The target was a DUF3168 domain-containing protein from Pseudomonas, or possibly one domain of it, and the binder was a nanobody.

Target sequence: MSDPGLALQKALLHRLTEPGVISCKVFDCVPEKTRLPYVVMDTEISSNATPISGKKRENRLFYLSVWSNYKGQAEVKRINAEIAAALDRIALSLPADQGRAVSVRVLRTETNREPDGKTYMGSVVLSILTQH

Starting nanobody: QVQLQESGGGLVQSGGSLRLSCAASRNIDDFNYMGWYRQAPGNQRELVASINHLDFTYYVDSVKGRFTISRDIAENTVYLQMNSLNPEDTAVYYCKGYDYIDGPPFDYWGKGTQVTVSS

Predicted starting complex, target first:
Amino acid sequence: MSDPGLALQKALLHRLTEPGVISCKVFDCVPEKTRLPYVVMDTEISSNATPISGKKRENRLFYLSVWSNYKGQAEVKRINAEIAAALDRIALSLPADQGRAVSVRVLRTETNREPDGKTYMGSVVLSILTQH
Amino acid sequence: QVQLQESGGGLVQSGGSLRLSCAASRNIDDFNYMGWYRQAPGNQRELVASINHLDFTYYVDSVKGRFTISRDIAENTVYLQMNSLNPEDTAVYYCKGYDYIDGPPFDYWGKGTQVTVSS
């Protein structure tokens, strides 16, 4: 019954909102009229990674978005780097009955300018291997 | 222009309790996080506890289980309830607000309130 997805999301949110870790606000759900910049935790995708003879494992992809209206890409690139520094290879603790995060890796970061020419989006993709 | 004003410090015997308050001149819900720091003579200022925009709290190990940080948005005030005080908690306690909106980040500090714990 224990799917670690919610526990992982909460643990990531706690890590990213520790004082001094990420310079801007981090949300699971962005309130209306929230001022930029901010980070939002977007999509999770899970797939089976269980070895033939072993405990159940899943590879989980977490997508984080960085939103900015700073003139140029500098702000989103800096915040992407803050996220990567905070999460890559981190030892992430879960409650004992919720499985174990075997590894946390930053797979890639990207930046894009939105069609309005004024908004920039940063993107960070995490790979988290869980065992339960 | 943001002003933070601490109160509630004083002299207390070991094992006692104090409640610190930090009144802000603007809506505390706008800060990314607020926190309490302390500085004993000859030491660097250290984080004691913080509370962020999601109401997540952080505590340094030496105060876990003894101190509780909270906030009251309607009163624009952050509190630090300090229980089971011991002489090692003696310090000047500072309130901090961290803000990153529409520009460079900025730390706002109060002037501090003295906490003295006697044996």
């Amino acid at each position: 019954m224990s799917d670690p997805g919610l526990a992982l999301q909460k643990a990531l949110l706690h890590r990213l909102t520790e004082p001094g870790v990420i310079s801007c606000k981090v949300f699971d759900c962005v309130p209306e009229k929230t001022r930029l910049p901010y980070v939002v935790m977007d999509t999770e995708i899970s797939s089976n990674a269980t070895p033939i003879s072993g405990k159940k494992r899943e590879n989980r992809l977490f997508y984080l978005s960085v939103w900015s209206n700073y003139k140029g890409q500098a702000e989103v690139k800096r915040i992407n780097a803050e996220i990567a520094a905070a999460l890559d290879r981190i030892a992430l603790s879960l409650p004992a009955d919720q499985g174990r995060a075997v590894s946390v890796r930053v797979l890639r970061t990207e930046t894009n300018r939105e069609p309005d020419g004024k908004t920039y989006m940063g993107s960070v993709v995490l790979s988290i291997l869980t065992q339960h | 222009q943001v002003q933070l004003q601490e109160s509630g410090g004083g002299l207390v015997q070991s094992g006692g309790s104090l409640r610190l308050s930090c009144a802000a001149s603007r809506n505390i819900d706008d800060f990314n996080y607020m926190g309490w720091y302390r500085q004993a003579p000859g030491n660097q200022r250290e984080l004691v506890a913080s509370i962020n925009h999601l109401d997540f709290t952080y505590y340094v190990d030496s105060v876990k289980g003894r101190f509780t940080i909270s906030r009251d948005i309607a009163e624009n005030t952050v509190y630090l309830q300090m229980n089971s005080l011991n002489p090692e908690d003696t310090a000047v306690y500072y309130c901090k607000g961290y803000d990153y909106i529409d520009g460079p980040p900025f730390d706002y500090w109060g002037k501090g309130t003295q906490v003295t714990v006697s044996s």

The site combined helical target residues (L13, H14, T17, E75, R78) with loops (P19, G20, S23 to F27, R35 to P37). Numbering is sequential along each chain, not by an antibody scheme. All structures and binding outcomes were predicted from models of the complex, not measured. Each round swapped nanobody residues in the parent, the best design so far.

## Round 1: S50F and Y100K

S50 in CDR2 grazed target P19, while Y100 in CDR3 lay against target S23, C24 and P37 and hydrogen-bonded to E75 and R78. The calculation strongly disfavored the pair. No reliable pose emerged, so crowding at 50 and loss of the ring at 100 both remained possible causes.

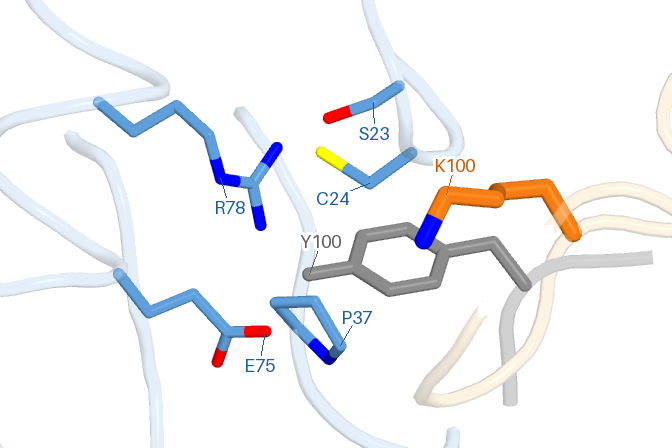
Y100K near target S23, C24, P37, E75 and R78, with the old side chain gray, the new one orange and target residues blue. The close-ups each come from a single predicted structure, whose polar contacts are dashed; only those that persist from model to model count as bonds in the text.

## Round 2: Y98Q

Y98 in CDR3 touched target S23 and hydrogen-bonded to its backbone. With glutamine, the modelled interface improved, and this design became the parent. Q98 only brushed target I22 and S23, but binder N32 moved its hydrogen bond from the S23 backbone to that of I22, and binder Y33 reached target G20. The benefit may have come from this resettling.

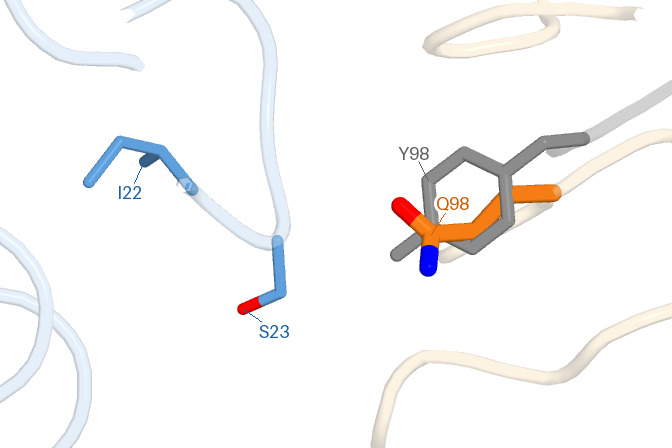
Y98Q beside target I22 and S23.

## Round 3: Y33V

Y33 in CDR1 rested on target P19 and G20. Valine was expected to hurt badly and gave no dependable pose. Aromatic rings stack well on proline, which a short, branched side chain probably could not imitate.

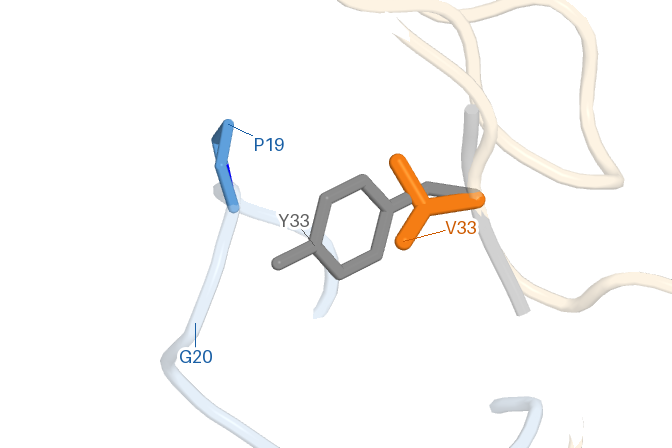
Y33V beside target P19 and G20.

## Round 4: H53Y

H53 in CDR2 lay along target K25, V26 and F27, hydrogen-bonding to the V26 backbone. The swap was disfavored by the calculation. Tyrosine kept all those contacts, so they did not explain the loss.

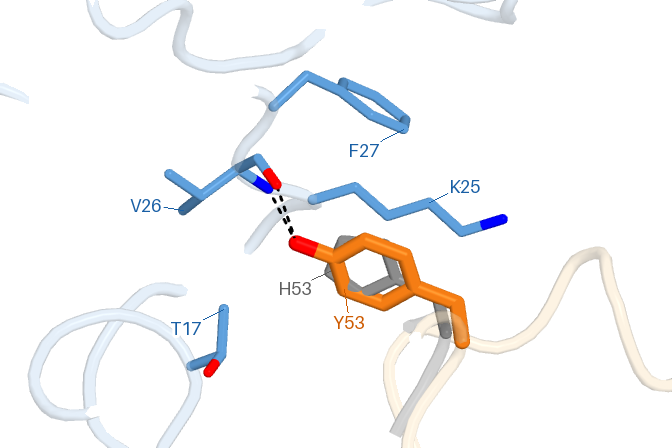
H53Y with target T17, K25, V26 and F27.

## Round 5: I101Y

I101 in CDR3 leaned on target R35. Tyrosine was expected to help and was carried forward alongside Q98. It met the same arginine, perhaps more effectively, since a flat side chain with a polar tip suits the guanidinium group better than isoleucine does.

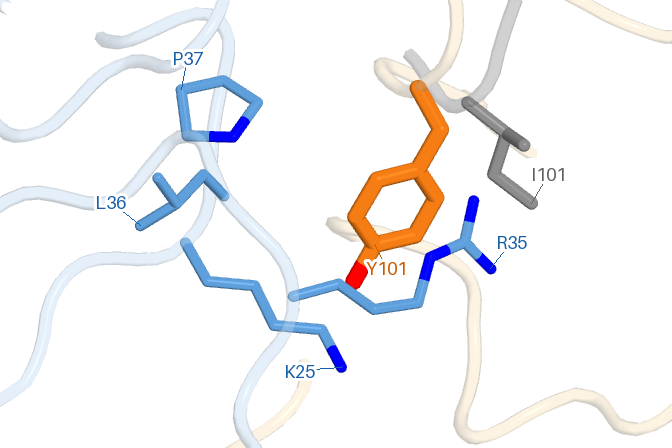
I101Y with target K25, R35, L36 and P37.

## Round 6: H53Y and F56Y

H53 sat against target K25 to F27, and F56, also in CDR2, covered the target helix at L13 and H14. The modelled interface deteriorated. Both tyrosines kept those partners, and Y53 added target T17. Since H53Y had already been disfavored alone, the effect of F56Y stayed unclear.

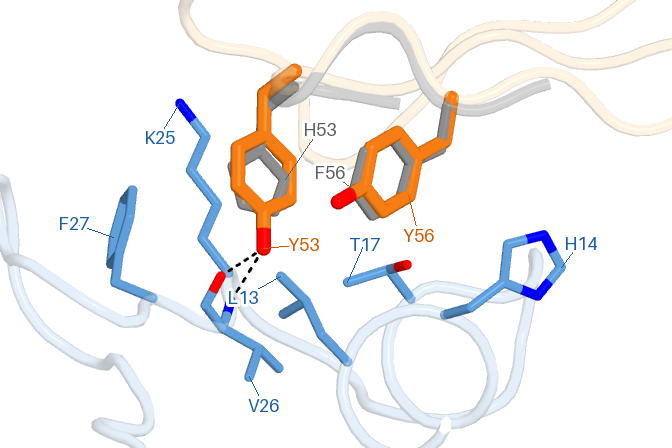
H53Y and F56Y with target L13, H14, T17 and K25 to F27.

## Round 7: F31V and Y100F

F31 in CDR1 skimmed target K25, and Y100 now lay on target C24, K25 and P37. Together the swaps were expected to hurt. V31 remained marginal, while F100 kept its packing and added target S23. The missing hydroxyl might have mattered, though Y100 showed no hydrogen bonds in this parent and F31V could have contributed.

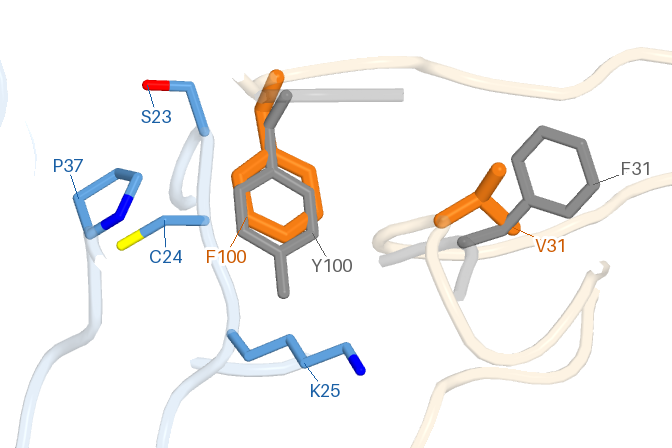
Y100F, paired with F31V, near target S23, C24, K25 and P37.

## Round 8: Y100W and Y101F

Y100 contacted target C24, K25 and P37, with Y101 next door on target R35. The modelled interface deteriorated sharply. W100 left C24 and P37 and lay on K25 and R35, which F101 now hardly reached. The larger ring may have displaced its neighbor, but neither swap was tested alone.

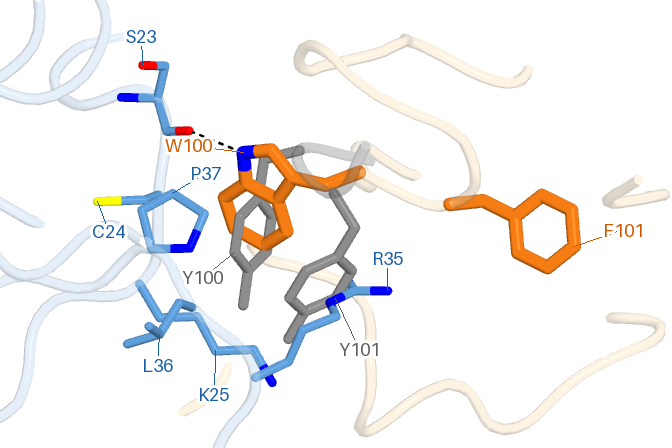
Y100W and Y101F with target S23 to K25 and R35 to P37.

## Round 9: S50F and L54A

In CDR2, S50 sat against target P19 and L54 against target L13. This combination was heavily disfavored, and the nanobody could not be placed with confidence. Phenylalanine again may have crowded the proline, although alanine also removed hydrophobic cover from the helix.

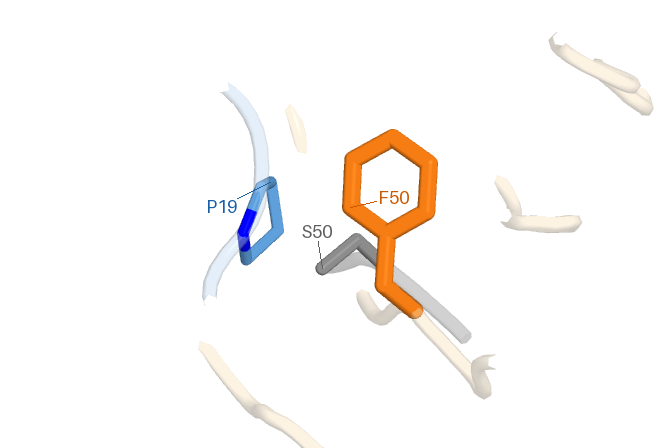
S50F beside target P19.

## Round 10: Y33W and Y58L

Y33 covered target P19 and G20 and by now hydrogen-bonded to the G20 backbone, while Y58 in CDR2 also touched P19. A large deterioration of the modelled interface followed, leaving no trustworthy pose. Changing both rings may have disrupted the proline's seat.

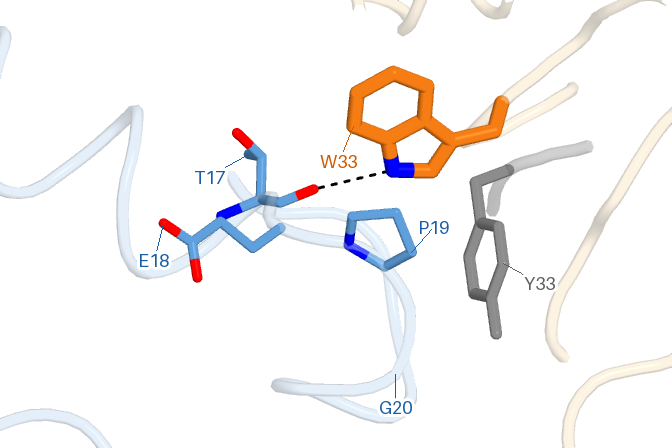
Y33W near target T17, E18, P19 and G20.

## Round 11: Y33W

Here Y33, with the same hold on target P19 and G20, was swapped alone. The calculation strongly disfavored it. Tryptophan still reached P19 but lost both the packing and the hydrogen bond at G20, a plausible cause. A large loss therefore did not require Y58L.

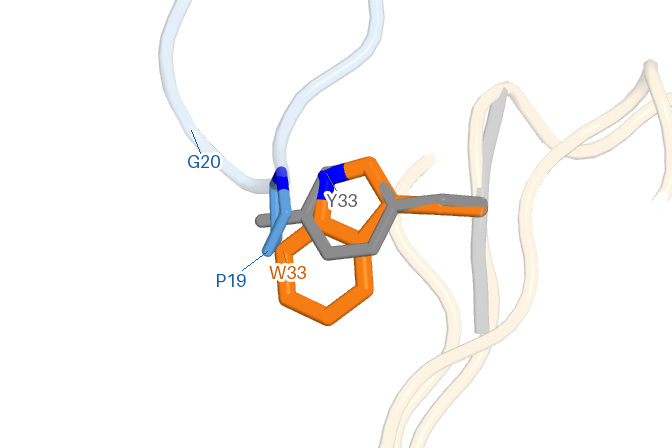
Y33W beside target P19 and G20.

## Round 12: P105E

P105 in CDR3 rested against target S23. Glutamate was expected to hurt. It found no lasting partner, and binder Y33 lost its packing on target G20. Proline's rigidity may have helped shape CDR3.

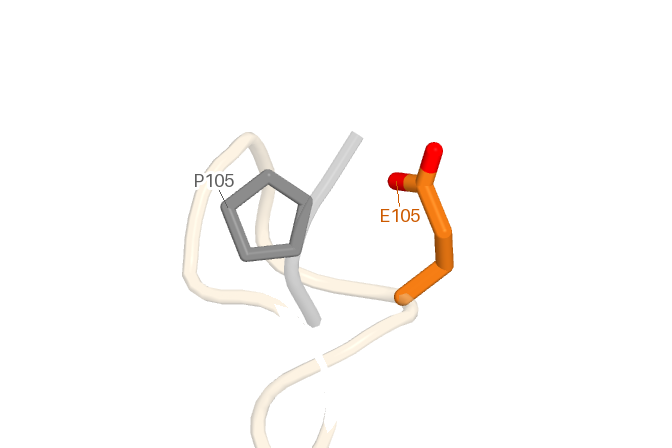
P105E, with the old binder laid onto the new pose and no target residue close enough to draw.

## Round 13: D30Q and Y101Q

D30 in CDR1 was at the fringe of target K25, and Y101 lay on target R35. The modelled interface was about as good as before, so the parent stayed. Q101 still packed on R35, which also gained a hydrogen bond from binder Q30's backbone and a salt bridge from binder D99. Either glutamine's flat, polar amide sufficed at 101, or these additions offset a loss.

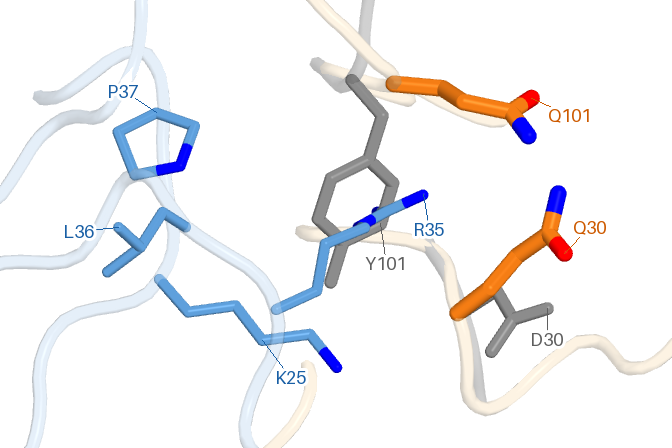
Y101Q, paired with D30Q, near target K25, R35, L36 and P37.

## Round 14: Y33L

Y33, still on target P19 and G20, was changed to leucine. This was expected to hurt severely, and no convincing pose was found. As with valine, hydrophobicity without a ring or hydroxyl seemed insufficient.

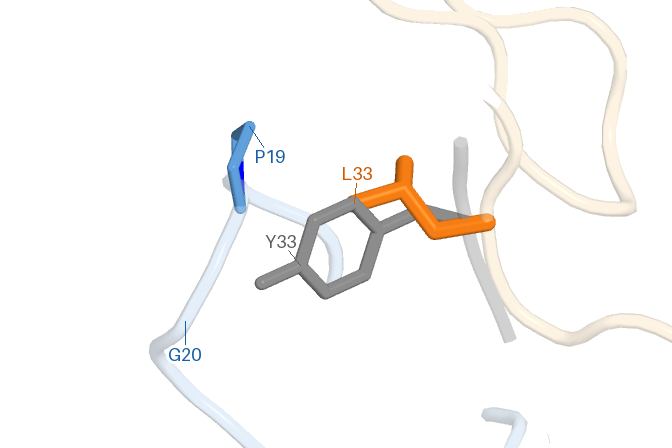
Y33L beside target P19 and G20.

## Round 15: N52H

N52 in CDR2 hydrogen-bonded to both the side chain and backbone of target T17. Histidine was disfavored by the calculation. It merely packed on T17, and binder D29 and N32 lost their hydrogen bonds to target K25 and I22. The compact amide probably had a bonding geometry that the ring could not reproduce.

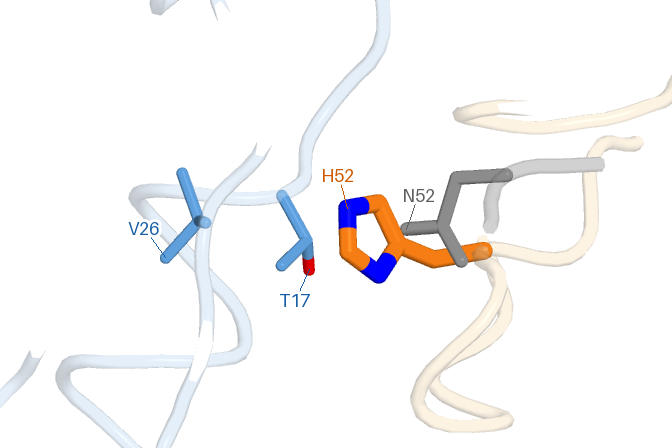
N52H with target T17 and V26.

## Round 16: F56I and Y100K

F56 covered target L13 and H14, and Y100 covered target C24, K25 and P37. The modelled interface deteriorated greatly. I56 left L13 and only grazed H14 and T17. K100 formed a salt bridge with target E75 but kept only P37 of its old partners, and binder Y101 came off target R35. The new charge pair apparently could not repay the packing lost across both swaps.

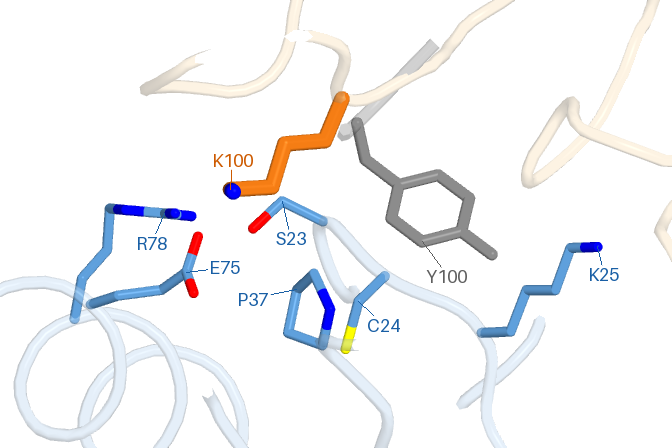
Y100K with target S23 to K25, P37, E75 and R78.

## Round 17: F56L and Q98Y

F56 lay on target L13 and H14, while Q98 lightly touched target I22 and S23. The calculation favored the pair, making it the new parent. L56 kept both helix contacts, and binder T57 gained a backbone hydrogen bond to H14. Binder Y98 and N32 bonded to the target S23 backbone again, and binder Y33 left target G20. Leucine may have fitted the helix more snugly, but the credit could not be divided, and the value of reversing round 2 may have depended on the other swaps.

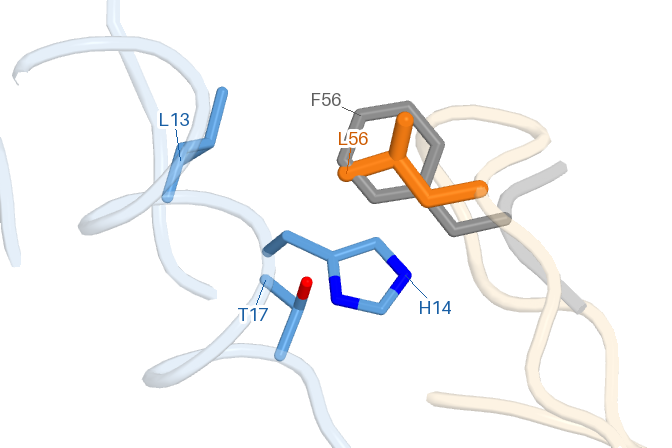
F56L with target L13, H14 and T17.

## Round 18: Y33W

In this parent, Y33 touched only target P19. Tryptophan was expected neither to help nor to hurt appreciably, and tyrosine was kept. W33 also packed on P19. Unlike in round 11, there was no G20 contact to lose, which may explain the tolerance.

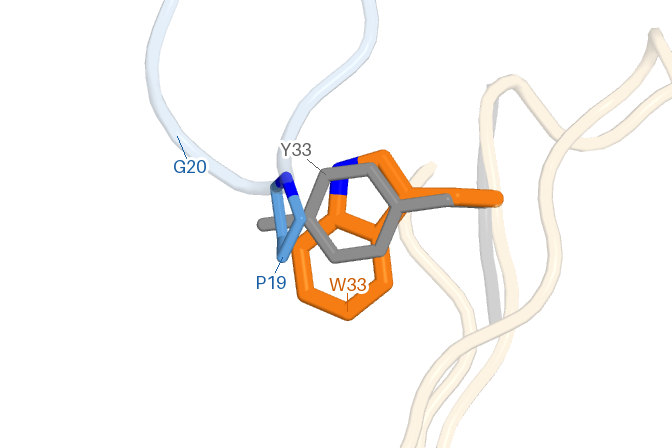
Y33W near target P19 and G20.

## The best design

The round 17 design was best overall, strongly favored over the start and with a confidently predicted interface. Its net changes were F56L and I101Y. In this model, binder Y101 packed on target C24, K25 and R35 to P37 and hydrogen-bonded to the K25 and P37 backbones, while binder Y100 again bonded to target E75 and R78.

Final nanobody: QVQLQESGGGLVQSGGSLRLSCAASRNIDDFNYMGWYRQAPGNQRELVASINHLDLTYYVDSVKGRFTISRDIAENTVYLQMNSLNPEDTAVYYCKGYDYYDGPPFDYWGKGTQVTVSS

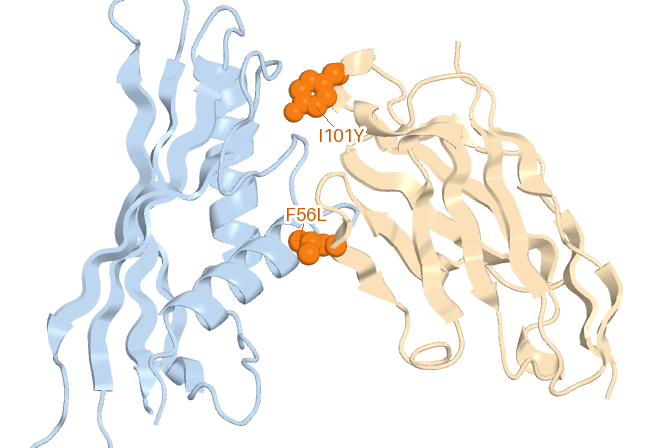
The whole final complex, with the target pale blue, the binder pale orange and side chains that differ from the start as orange spheres.

## What this target wants

The predictions favored an aromatic ring at binder position 33 against target P19, with tyrosine the safest choice. Along the target's helix and adjoining loop, they favored asparagine at 52 for hydrogen bonds to T17, and histidine over tyrosine at 53. In CDR3, they preferred tyrosine to isoleucine at 101, beside target R35, and proline to glutamate at 105. Glutamine or tyrosine could serve at 98, depending on the background.

Paired swaps gave weaker support for a small residue at 50, leucines at 54 and 56 over target L13, and tyrosine at 100. The calculation argued against aliphatic side chains at 33 and, less certainly, against bulk at 50 or trading the ring at 100 for a charge.